A phenylalanine on a loop is the most distinctive residue of this site on the bacterial Fe(2+)-trafficking protein. It shares the surface with helices bearing charged and nonpolar side chains, and with a second loop rich in proline and arginine. All structures and binding outcomes here are computational predictions, not experimental measurements.

Target sequence: MEKTPQSVPQLCPRCSTRPAGLSRPPFRGALGEEIQRRVCPPCWDEWKRAEVMVINELKLNFMEPTSQEILTAHMREFLGFDQPAAPGVR

Starting nanobody, numbered sequentially along the chain: QVQLQESGGGLVQAGGSLRLSCAASGSTVSIDYTGWYRQAPGKQRELLASIDGDGTTNYADSVKDRFTISRDNAKNTVYLQINSLKPEDTAVYYCNSRPDSSYNLAASYWGQGTQVTVSS

This is the structural model for those sequences.
């Protein structure tokens, strides 16, 4: 039936192949610590590139309170943090 | 409090280059996210390039092969080298920096901007 090895390291939820973990949080706070624990470095780099596109394509306005919520929601979806979720925009 | 000052803009012919500077002064500057934006008349600001606290750089596709962002920590200055300039690059260029212990766009600082004008 299942001859699984002893527990494997956590895998990054986006790529499902690399071990999770950044050397330090990318920013302070609970979200930064979550990213540090759950994301592999290559996938975090991919998000940083995608962030530029998200800001520009969605025309995020830094003075609008909802822009931060939108950016954070896209980041979480991109990284696979909330999988599996009910089908949404993506 | 952090103050940002852009410089290095000017009038340049198509195909030319400029190096824009964003000098930061005040109590803290060196590990922050810094982004360069531009705004042409009648358009929204566009994020062109960013450099984070660990030095990782990212670019909008429209400028990736022509623009380079860098930071000199000793001078508390972030640079944007803008090469192969085209008339459509004409805009006011702004730097924006987060002294950011959080992932919060609203906690950022803007400079006053520097004009880049590219003639054909």
């Amino acid at each position: 039936m299942e001859k699984t090895p002893q527990s494997v390291p956590q895998l990054c939820p986006r790529c499902s192949t690399r071990p999770a973990g950044l050397s330090r949080p990318p920013f302070r706070g609970a979200l930064g610590e979550e990213i540090q624990r759950r994301v592999c470095p290559p996938c975090w780099d991919e998000w940083k590139r995608a962030e530029v596109m998200v800001i520009n394509e969605l025309k995020l306005n830094f003075m609008e309170p909802t822009s931060q919520e939108i950016l954070t929601a896209h980041m979480r979806e991109f990284l696979g943090f909330d999988q599996p979720a009910a089908p949404g925009v993506r | 409090q952090v103050q940002l000052q852009e410089s290095g803009g000017g009038l340049v012919q198509a195909g030319g280059s400029l190096r824009l500077s964003c000098a930061a002064s005040g109590s803290t500057v060196s590990i922050d996210y810094t982004g360069w934006y531009r705004q042409a008349p009648g358009k929204q600001r566009e994020l062109l390039a960013s450099i984070d606290g660990d030095g990782t750089t990212n670019y909008a596709d429209s400028v990736k092969d022509r623009f380079t962002i860098s930071r000199d920590n000793a001078k508390n200055t972030v640079y944007l080298q803008i090469n192969s300039l085209k008339p459509e690059d004409t805009a006011v260029y702004y730097c924006n920096s987060r002294p950011d212990s959080s992932y919060n766009l609203a906690a950022s600082y803007w400079g006053q901007g520097t004009q880049v004008t590219v003639s054909s």

At the start, the binder's CDR2 loop faced target K48 and R49, while its CDR3 loop reached from target R28, past E51 and L71, to that phenylalanine, F62.

## Trial 1: N58V

Binder N58, which lay against target K48 and R49, became valine. The modelled interface improved, and the mutation was kept. V58 retained both neighbours and added target V52, probably because a nonpolar side chain suits both that valine and the aliphatic stems of the basic residues.

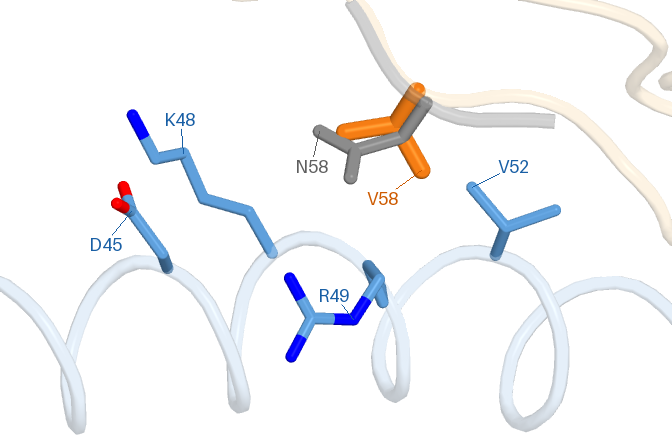
N58V beside target D45, K48, R49 and V52, with the old side chain gray, the new one orange and target residues blue. Here and below, any dashes link polar atoms that lie close in one sampled model; the description keeps to bonds found in a majority of the models.

## Trial 2: D52L/N104Y

Leucine replaced binder D52, which formed a salt bridge with target K48, and tyrosine replaced N104, which grazed target Q68. The modelled interface deteriorated, and the pair was dropped. Both new side chains rested against the old partners, but the bridge vanished, as did another between binder D54 and target R24, and a backbone hydrogen bond to target R28. These polar losses may together have outweighed the added packing.

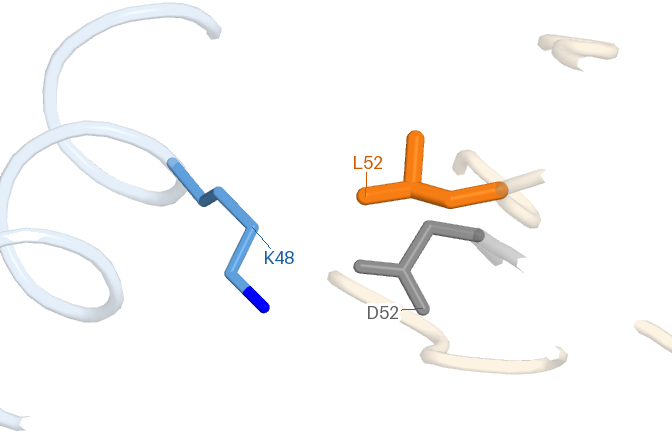
D52L beside target K48.

## Trial 3: V58N/S102V

Binder V58, touching target K48, R49 and V52, reverted to asparagine, while S102, at the edge of target F27, became valine. The result was a poorer modelled interface, so neither was kept. V102 reached target F62 and L71, but N58 held only K48. Trial 1 suggests that the reversion contributed.

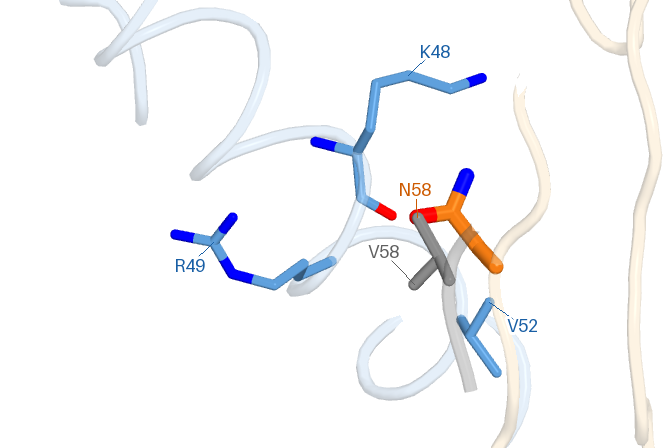
V58N beside target K48, R49 and V52.

## Trial 4: S101W

Binder S101 touched target F27 and shared a backbone hydrogen bond with target R28. With tryptophan there, the modelled interface was essentially unchanged, and serine stayed. W101 kept the bond and leaned on R28 instead of F27, apparently an even exchange.

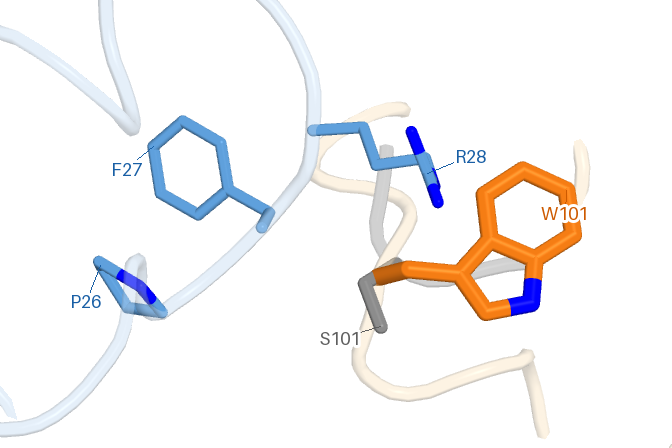
S101W beside target P26, F27 and R28.

## Trial 5: D52E

Binder D52, the salt-bridge partner of target K48, was lengthened to glutamate. The modelled interface held level, and aspartate was retained. E52 only brushed K48, which suggests that this bridge alone mattered little.

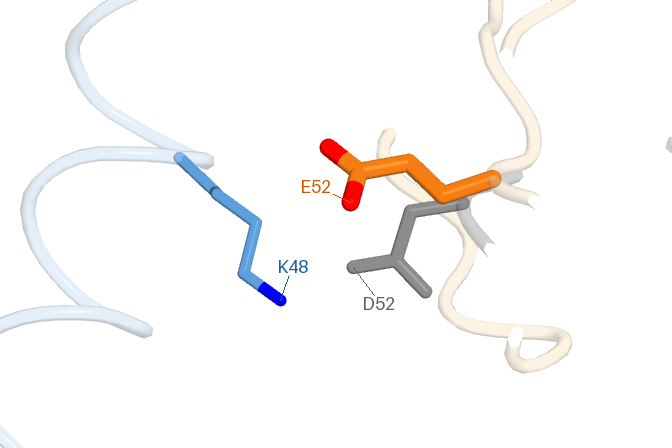
D52E beside target K48.

## Trial 6: S101Y

Tyrosine took the place of binder S101, next to target F27 and R28. The modelled interface deteriorated, and the mutation was discarded. Y101 met target F27 and W44 and hydrogen-bonded to E51, but lost the backbone bond to R28. Binder L105 also lost target L71 and its bond to Q68, so in this setting the ring seems to have displaced the loop.

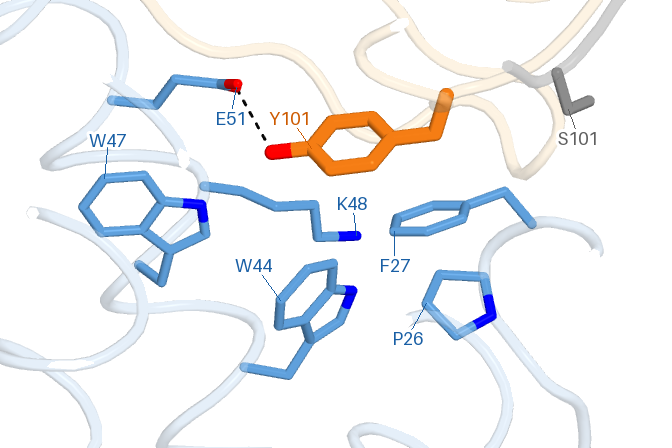
S101Y among target F27, W44, W47 and E51, with the old binder laid onto the new pose.

## Trial 7: T56Y/L105F

Two binder residues became aromatic: T56, hydrogen-bonded to target K48, and L105, in contact with target F62, Q68 and L71. This improved the modelled interface, and both were carried forward. Y56 spread across target D45, K48 and R49, hydrogen-bonding to the last. F105 kept F62, L71 and a backbone bond to Q68 while adding target E51 and I55. The broader rings plausibly covered the surface better, though their separate contributions are unknown.

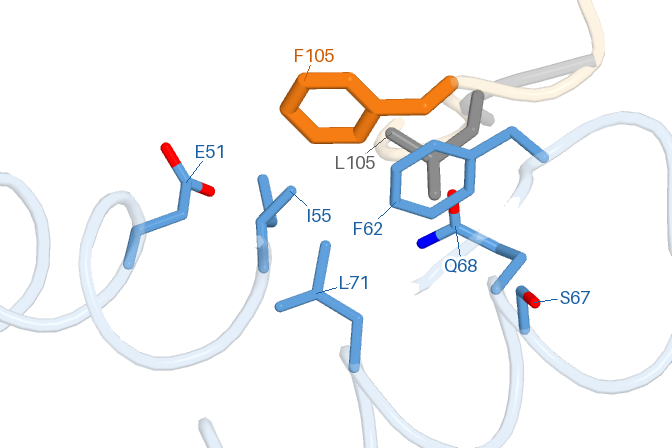
L105F among target E51, I55, F62, Q68 and L71.

## Trial 8: P99D/S101W/S102V

Three CDR3 residues changed together. Binder P99 had no steady partner, S101 now only grazed target R28, and S102 skimmed target F27 and R28. The modelled interface improved, and all three mutations joined the best design so far. W101 lay along target P25, P26, F27 and R28, taking over the backbone bond to R28 from binder D100, and binder A106 reached target F62. D99 and V102 made little or no contact. Since tryptophan alone had been neutral, any benefit from it probably depended on the surrounding mutations.

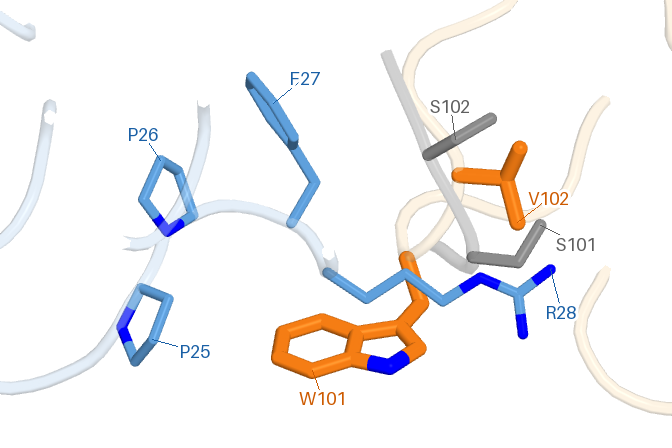
S101W and S102V beside target P25, P26, F27 and R28.

## Trial 9: D54E/Y59S/Y103L

Before these mutations, binder D54 paired with target R24, and Y59 had no steady contact. Binder Y103 sat among target F27, E51, L71 and M75, hydrogen-bonding to W47, E51 and, through its backbone, Q68. The modelled interface deteriorated sharply, and the set was dropped. The binder shifted, leaving none of the three new residues in steady contact. Losing the well-connected Y103 is the likeliest cause, although it was not isolated.

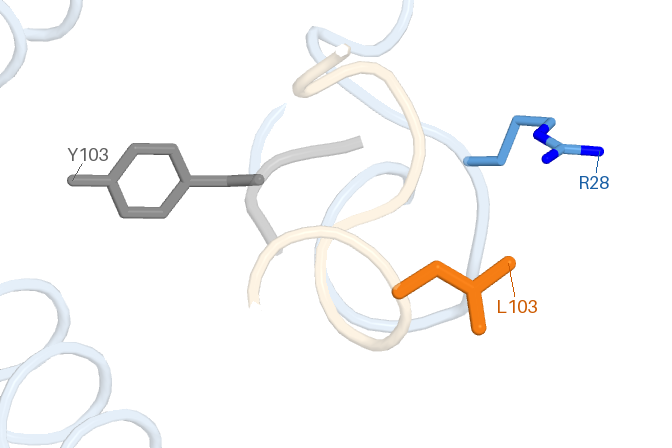
Y103L near target R28, with the old binder laid onto the new pose.

## Trial 10: I31D

Binder I31, a CDR1 residue with no lasting target contact, became aspartate. An improvement in the modelled interface followed, and D31 was kept. It made no steady contact either, and binder Y103 lost touch with target L71, so the contacts do not explain the gain.

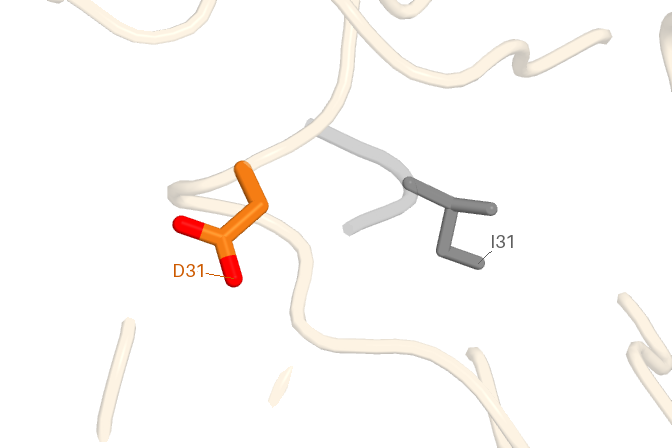
I31D, with the old binder laid onto the new pose and no target residue close enough to draw.

## Trial 11: Y103L/F105M

Leucine and methionine replaced two binder rings: Y103, against target F27, E51 and M75, and F105, against target E51, I55, F62 and L71. The modelled interface deteriorated greatly, and both rings stayed. In a shifted pose, L103 merely grazed target R28, while M105 touched F62 and Q68. New salt bridges to target R28 and E51 apparently could not replace the lost packing and hydrogen bonds.

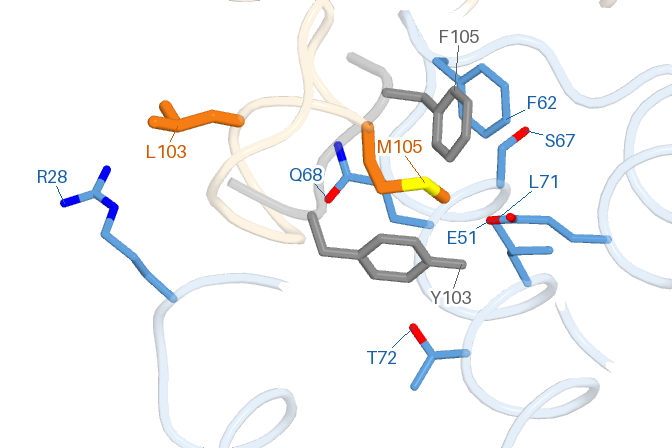
Y103L and F105M with target R28, E51, F62, Q68 and L71.

## Trial 12: Y56N/F105W

Binder Y56, which engaged target D45, K48 and R49, shrank to asparagine, and F105, among target E51, I55, F62 and L71, grew to tryptophan. A large deterioration of the modelled interface ruled the pair out. N56 scarcely reached K48. W105 kept most contacts, but both it and binder Y103 stopped packing against E51. Lost coverage at 56, crowding at 105 or both could be responsible.

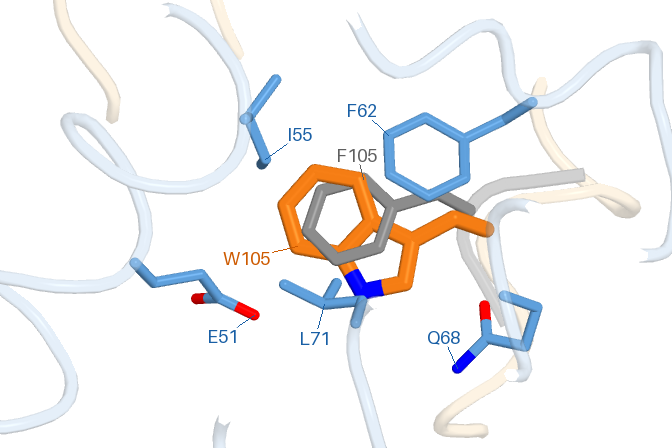
F105W among target E51, I55, F62, Q68 and L71.

## Trial 13: A106S

Serine replaced binder A106, which rested on target F62. This made no appreciable difference to the modelled interface, and alanine remained. S106 kept the contact and hydrogen-bonded to the F62 backbone, perhaps just repaying the cost of taking its hydroxyl out of water.

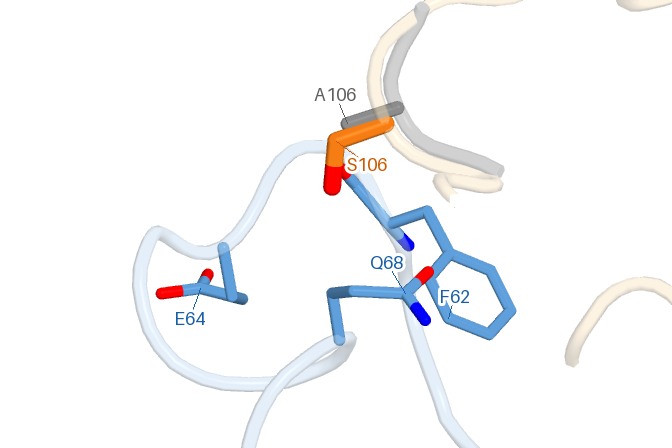
A106S beside target F62, E64 and Q68.

## Trial 14: W101S/F105L

Binder W101, along target P25, F27 and R28, and F105, among target E51, I55, F62 and L71, returned to their starting identities. The modelled interface deteriorated severely, and neither reversion was kept. The binder moved, leaving S101 faintly touching F27 and L105 holding only target Q68. The smaller side chains probably could not seat CDR3 across both patches.

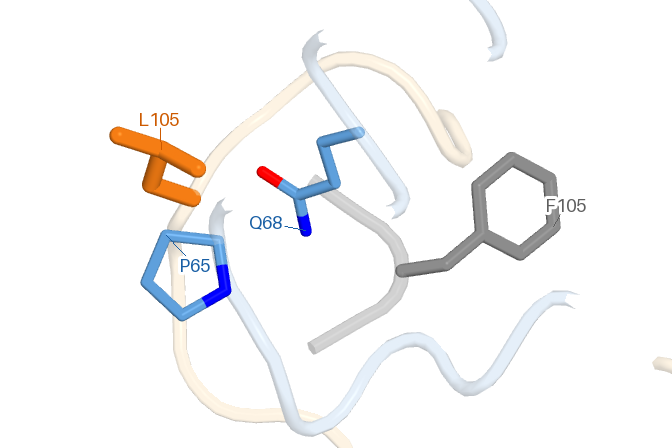
F105L near target P65 and Q68, with the old binder laid onto the new pose.

## Trial 15: D100V/Y103M

Valine replaced binder D100, which skimmed target P26 and F27, and methionine replaced Y103, which engaged target F27, E51, Q68 and M75. The modelled interface became far poorer, and the pair was discarded. The pose shifted, with V100 just brushing target R28 and M103 finding no steady partner. Like leucine, methionine lacks the ring and hydroxyl that seem to suit this position.

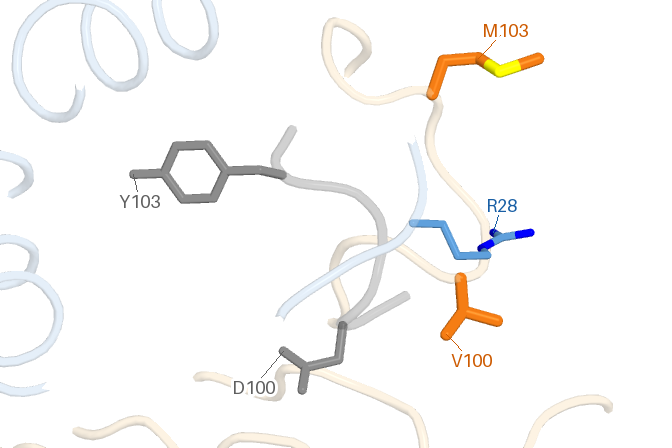
D100V and Y103M near target R28, with the old binder laid onto the new pose.

## Trial 16: W101Y

Binder W101, lying along target P25, F27 and R28, became tyrosine. The modelled interface stayed about level, and tryptophan was retained. Y101 held only R28, including the backbone bond, while binder D99 gained a salt bridge to that arginine, possibly compensating. The contrast with trial 6 suggests that the surrounding loop decided how tyrosine fitted.

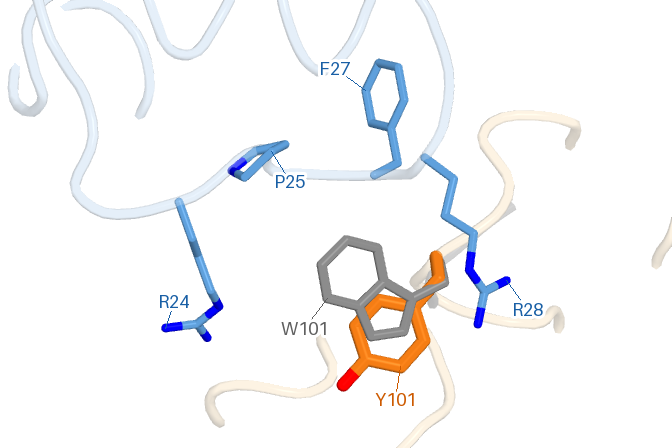
W101Y beside target R24, P25, F27 and R28.

## The final design and the target's preferences

The best design overall came from trial 10 and carried I31D/T56Y/N58V/P99D/S101W/S102V/L105F. Its modelled interface was greatly improved over the start and was predicted with confidence.

Final sequence: QVQLQESGGGLVQAGGSLRLSCAASGSTVSDDYTGWYRQAPGKQRELLASIDGDGYTVYADSVKDRFTISRDNAKNTVYLQINSLKPEDTAVYYCNSRDDWVYNFAASYWGQGTQVTVSS

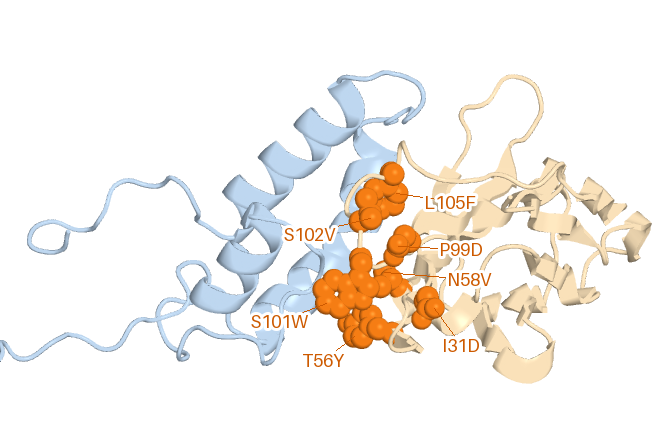
The final complex, with the target pale blue, the binder pale orange and side chains that differ from the start as orange spheres.

The predictions favor an aromatic CDR3. Binder Y103 supplied a ring against target F27 and M75 and a hydrogen bond to E51, while F105 covered the nonpolar patch of target I55, F62 and L71. At binder position 101, tryptophan or tyrosine served beside target R28 once the rest of the loop had changed. In CDR2, the predictions favor valine at 58 against target V52 and, as tested alongside F105, tyrosine at 56 across target D45, K48 and R49. They also favor aspartate at binder position 31, for no evident structural reason.

The changes to avoid are chiefly those that strip out these rings: every variant that made binder position 56, 101, 103 or 105 non-aromatic fared far worse, although each carried more than one mutation. Added salt bridges did not make up for such losses, and an extra hydrogen bond at binder position 106 brought no predicted gain.